The COMM domain of Dictyostelium discoideum COMM domain-containing protein 7 posed a mixed chemical problem: covering aromatic and aliphatic side chains spread over strands and a helical face, while accommodating the backbone groups and charges beside them. All structures and outcomes here were computed, not measured.

Target sequence: QVLDMQWRFGVTTSSSEFTKSNTTGSTFLQLKLVLDKGNNIKEDVHMELTLPQFYEFLKEMQSAKASLEYFN

Starting minibinder, 92 residues: SVARPAEIFAYALSESSPEVIIRSLRNAERNYDETEPNPEERVAYRHLLVAIVAVAERLGVDSPELLREGRRLFRKFGGDDEEFDRLYREFQ

In silico complex, binder last:
Amino acid sequence: QVLDMQWRFGVTTSSSEFTKSNTTGSTFLQLKLVLDKGNNIKEDVHMELTLPQFYEFLKEMQSAKASLEYFN
Amino acid sequence: SVARPAEIFAYALSESSPEVIIRSLRNAERNYDETEPNPEERVAYRHLLVAIVAVAERLGVDSPELLREGRRLFRKFGGDDEEFDRLYREFQ
Repeated sequence: QVLDMQWRFGVTTSSSEFTKSNTTGSTFLQLKLVLDKGNNIKEDVHMELTLPQFYEFLKEMQSAKASLEYFN
Repeated sequence: SVARPAEIFAYALSESSPEVIIRSLRNAERNYDETEPNPEERVAYRHLLVAIVAVAERLGVDSPELLREGRRLFRKFGGDDEEFDRLYREFQ
């Protein structure tokens, strides 16, 4: 059962603008879910998504609600 | 693929109280302030923000406070109410 959810926008950016452009393709969004499995056991689920993967993730959230709303 | 993580995230939202979700949005605000995202990253912040608010409401987390906080942050991240409403409808 889920009792807590946290998420953060963690982005590897070129704050050092003088680095090579290769690092710009490494932009990531970090999603963190904190699941309470009972017995005071917490499990962290970390996801790091590139920007294209992030937009696919959003698209899947839209579809997932339609297929997982109820199992029956 | 990102299908299963998206399903897990949507389910987690449905099991969360509005207060937990709002706390998560405020964590995102702090991270936004600390990292100073570029324009493309700001768009991503706005889209995830709207997705969370819209999906939560569709899954039964009906909170005016959550909606109000989502709109405030959407504006802070560079959006406007028209863009928020358009995206909100897309995620419902």

Substitutions were always made in the binder, using the best design so far as the parent sequence.

## Design 1: V20->I/S24->A

In helix 2, V20 grazed target L3 and D4, and S24 hydrogen-bonded to the target's M5 backbone. My read on the prediction was probably no real difference in affinity. A24 lay against target M5 and W7, perhaps offsetting the lost bond.

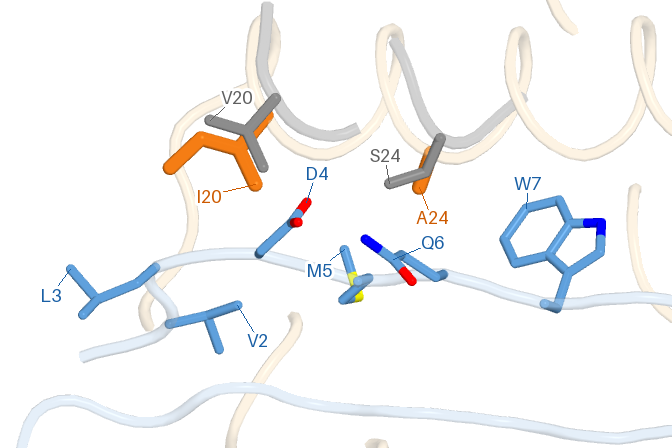
V20->I/S24->A beside target V2 through W7, with old side chains gray, new ones orange and target residues blue. These views use one predicted model apiece and draw its polar contacts as dashes; a bond that most other predictions lack is treated as absent in the text.

## Design 2: A6->Y/Y45->V

A6 in helix 1 touched target F57, E60 and M61, and Y45 in helix 3 touched target F9. The pair was predicted to leave binding essentially unchanged. Y6 added target S67 and V45 added target F28, but the pose shifted and binder F9 lost target M5 and L33, possibly an even trade.

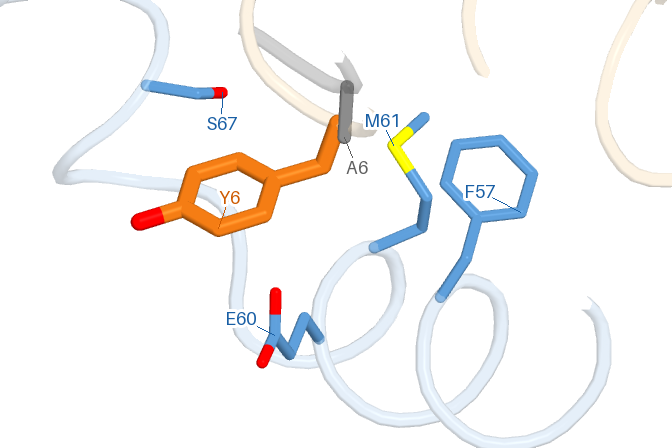
A6->Y with target F57, E60, M61 and S67.

## Design 3: A28->W/L48->M

A28 in helix 2 met target W7, while L48 in helix 3 met target W7, F9 and F54. Set against the parent sequence, the variant was expected to bind about the same. Both new residues reached target M5 in a shifted pose, but binder L13 and S24 lost interactions with it, which may have cancelled any benefit.

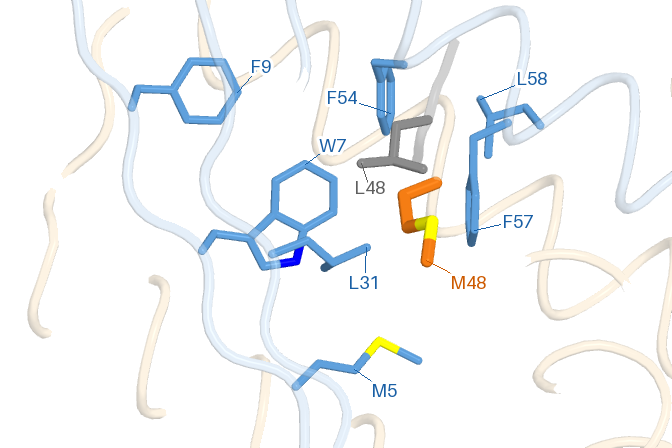
L48->M among target M5, W7, F9, F54 and F57.

## Design 4: V20->W

V20 lay at the fringe of target L3 and D4. With tryptophan installed, the model gave an equivalent binder. W20 reached target Q1, a terminal residue that probably offered little burial.

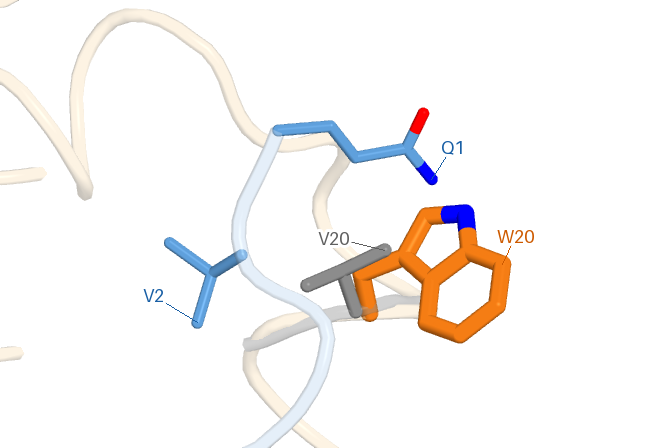
V20->W near target Q1 and V2, with the old binder overlaid on the new pose.

## Design 5: Y45->D

The ring of binder Y45 rested against target F9. Aspartate was modeled here and appeared to enhance binding slightly, so this became the parent sequence. D45 kept that contact, and binder R23 gained a hydrogen bond to the target's L3 backbone. As with valine earlier, the ring seemed dispensable, though the local contacts did not explain the gain.

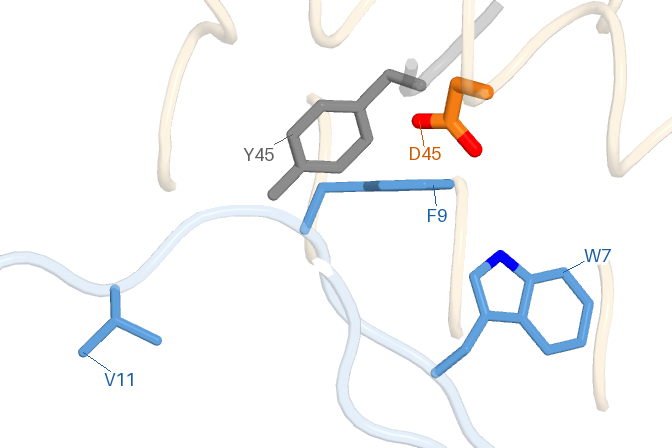
Y45->D with target W7, F9 and V11.

## Design 6: S24->R/E40->V/F91->H

S24 engaged target M5 and W7, E40 in helix 3 touched target L51, and F91 in helix 5 covered target L58 and Q62. I read the computed affinity as probably no different. R24 added a salt bridge to target D4 and V40 reached target F28, while H91 lost target L58. These effects may have balanced.

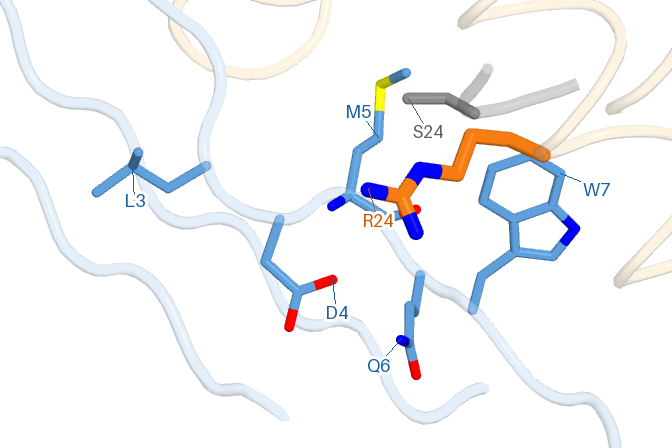
S24->R along target L3 through W7.

## Design 7: A12->V/E41->W/V55->F

A12 in helix 1 touched target L33. In helix 3, E41 met target F9 and F28, and V55 met target M61. The substitutions weakened predicted binding. V12 and F55 reached additional residues, and W41 exchanged target F28 for T27. The combined bulk may have disturbed the fit, but no single substitution could be blamed.

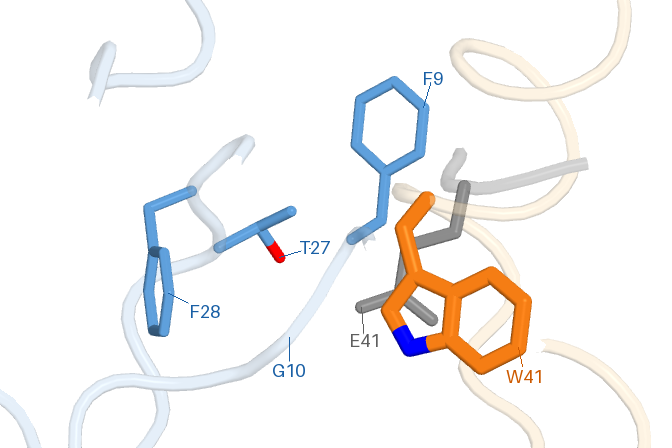
E41->W with target F9, G10, T27 and F28.

## Design 8: L59->Q

L59 in helix 3 had no consistent partner on the target. With glutamine in place, the binder was predicted to be equivalent. Q59 only brushed target A64 and A66, suggesting a peripheral position.

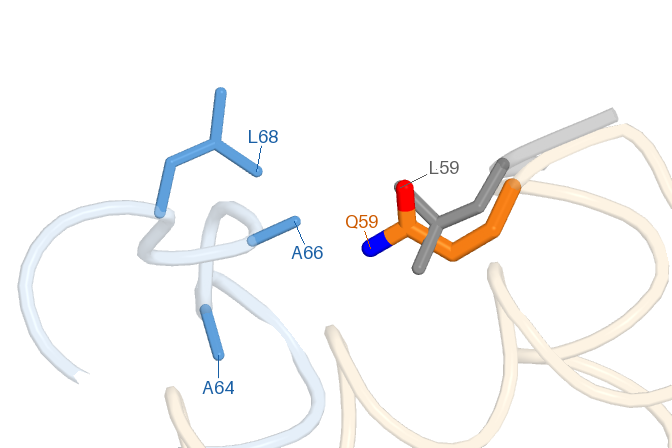
L59->Q near target A64, A66 and L68.

## Design 9: E15->R/S16->A

E15, ending helix 1, skimmed target Q1 and V2, and S16 in the next loop skimmed target V2 and M5. Compared with the parent sequence, the variant was computed to bind slightly tighter, and replaced it. R15 stayed marginal, A16 settled against target V2, and binder N31 gained packing with target R8. Closer nonpolar contact may have helped, although the charge reversal was not tested separately.

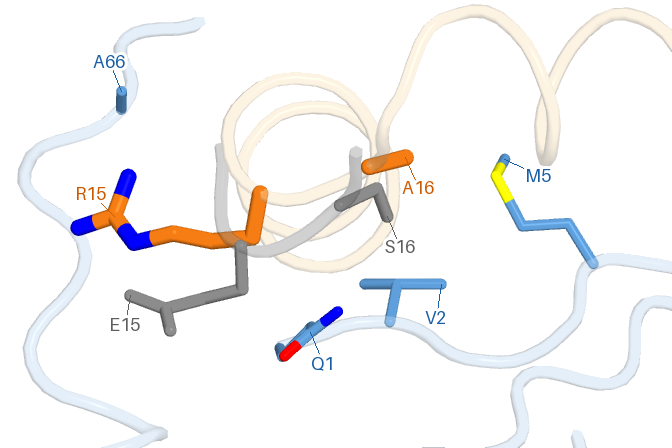
E15->R/S16->A with target Q1, V2, M5 and A66.

## Design 10: A44->L/L48->Y/E90->H

In helix 3, A44 touched target F9, F28 and F54, and L48 sat among target W7, F9, L29, F54 and F57. E90 in helix 5 grazed target Q62. With these substitutions installed, the model gave an inferior binder. L44 and Y48 found extra partners, but binder P5 lost target M47 and F57, and binder F9 lost target L33. Crowding at the center plausibly displaced helix 1.

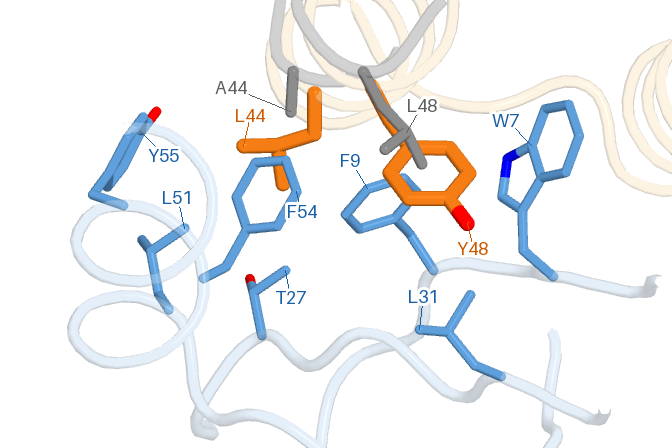
A44->L/L48->Y among target W7, F9, L31, L51, F54 and Y55.

## Design 11: P5->Y

P5 in helix 1 lay against target M47, L49 and F57. My read on the model was probably no real change in affinity. Y5 kept the same partners, so the larger ring apparently added little.

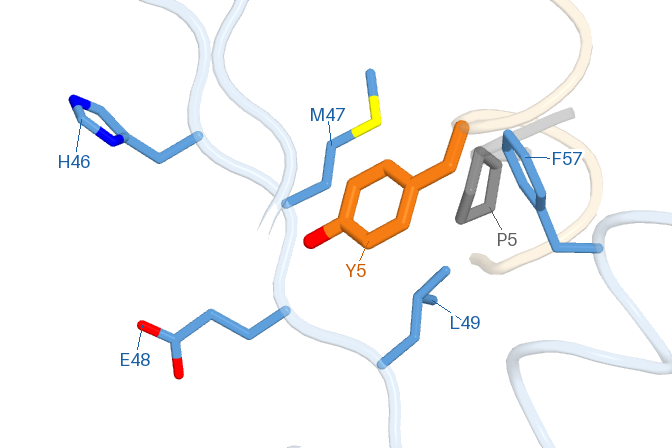
P5->Y with target M47, L49 and F57.

## Design 12: A3->W/S14->Y/N31->E

In helix 1, A3 touched target Y70 and S14 brushed target A66. N31 in helix 2 hydrogen-bonded to the target's R8 and W7 backbone. The substitutions left predicted binding about the same. W3 met target L68, Y14 hydrogen-bonded to target N72, and E31 formed a salt bridge with target R8, perhaps merely replacing the interactions lost.

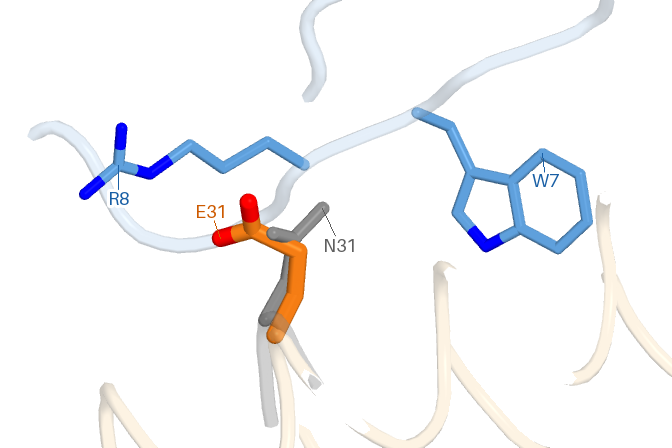
N31->E beside target W7 and R8.

## Design 13: E41->I/L48->M/V55->I

Along helix 3, E41 touched target F9 and F28, L48 occupied the target's aromatic cluster, and V55 met target M61. Against the parent sequence, this variant was predicted to bind tighter, and it was carried forward. I41 contacted target F9, G10 and T27, M48 met target W7, F54 and F57, and I55 retained target M61. Binder E40 and D45 gained hydrogen bonds to target T27 and W7, respectively.

Removing a charge beside a target ring while adding little bulk may explain the contrast with design 7. No substitution was isolated, and M48 had brought no net gain alongside W28 in design 3.

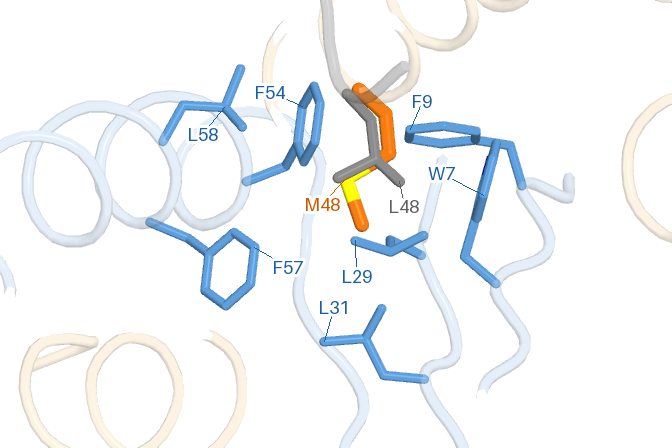
L48->M among target W7, F9, L29, F54 and F57.

## Design 14: A3->S/N31->Q

Binder A3 now lacked a stable contact, and N31 hydrogen-bonded to target R8. With both replaced, the binder was expected to be equivalent. S3 scarcely reached target E60, and Q31 leaned on target R8 without the bond, suggesting that bond mattered little.

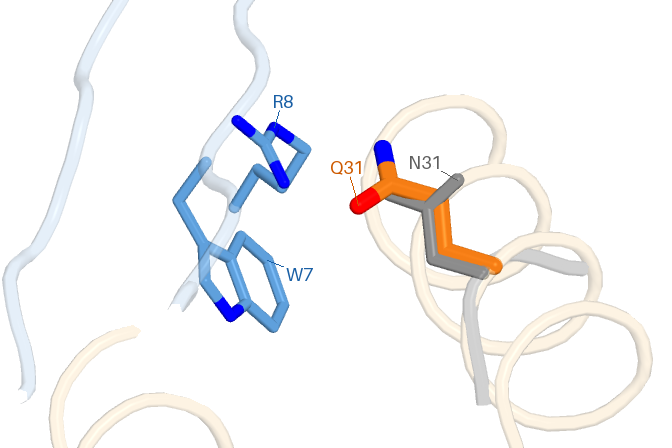
N31->Q beside target W7 and R8.

## Design 15: I21->Y

I21 in helix 2 no longer made a lasting target contact. When tyrosine was modeled, it appeared to enhance binding slightly, giving a new parent sequence. Y21 and binder A16 both gained contact with target M5. The longer side chain probably helped close a gap around that methionine.

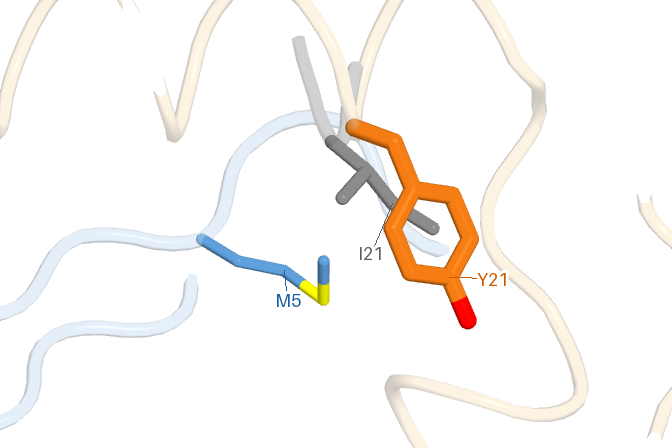
I21->Y with target M5.

## Design 16: I41->E/A44->P

I41 touched target F9, G10 and T27, and A44 touched target F9 and F54. My read on this prediction was probably a large loss in affinity. The binder could not be placed reliably, leaving its contacts unknown. Earlier parent sequences had carried E41, so proline disrupting helix 3 was the likelier cause, though it was not tested alone.

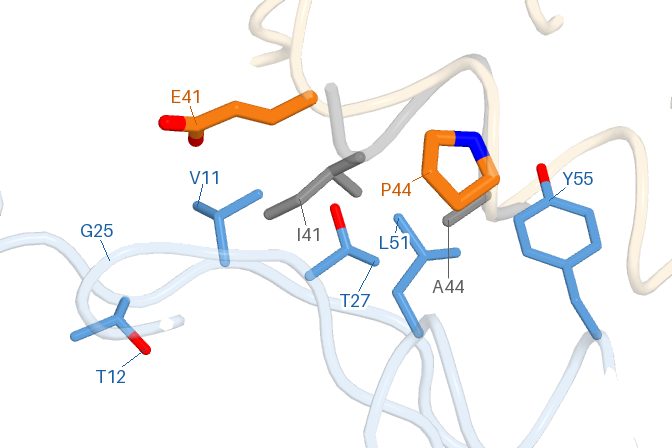
I41->E/A44->P near target V11, T27, L51 and Y55, with the old binder overlaid on the new pose.

## The resulting binder

The best sequence was design 15: SVARPAEIFAYALSRASPEVYIRSLRNAERNYDETEPNPEIRVADRHMLVAIVAIAERLGVDSPELLREGRRLFRKFGGDDEEFDRLYREFQ

It carried E15->R/S16->A/I21->Y/E41->I/Y45->D/L48->M/V55->I. Its predicted binding was far better than that of the start, with moderate confidence in the modeled interface.

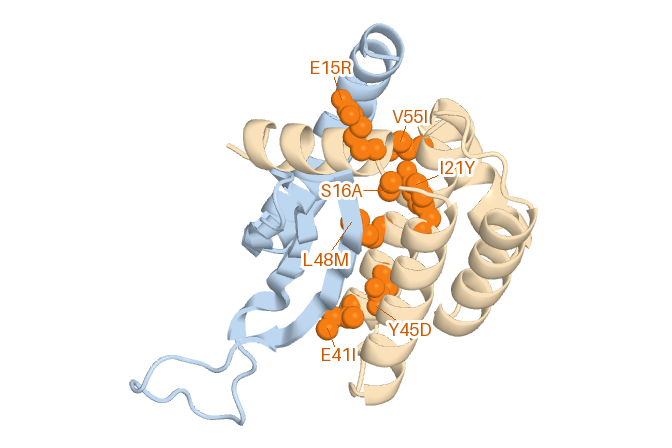
The final complex, with the target pale blue, the binder pale orange and side chains differing from the start as orange spheres.

## What the target wanted

The predictions favored moderately sized nonpolar side chains along binder helix 3. I41, A44, M48, I52 and I55 covered target W7, F9, F54, F57 and M61, with binder E40 and D45 supplying hydrogen bonds alongside. In helix 1, compact P5, A6 and A12 flanked aromatic F9, together covering target L33, M47, F57 and M61.

Around target V2 and M5, the favored designs placed a small A16 and an aromatic Y21. Polar binder residues R23, S24 and N31 bonded to the target's strand backbone, although positions 24 and 31 tolerated alternatives. Designs adding salt bridges there, or large rings at binder positions 3, 5, 14 and 20, brought no predicted gain.

The predictions argued against enlarging binder positions 12, 41 and 55 together with aromatics at the latter two, against combined bulk at 44 and 48, and most strongly against proline at 44 paired with glutamate at 41. Each of these cautions rested on substitutions made in combination.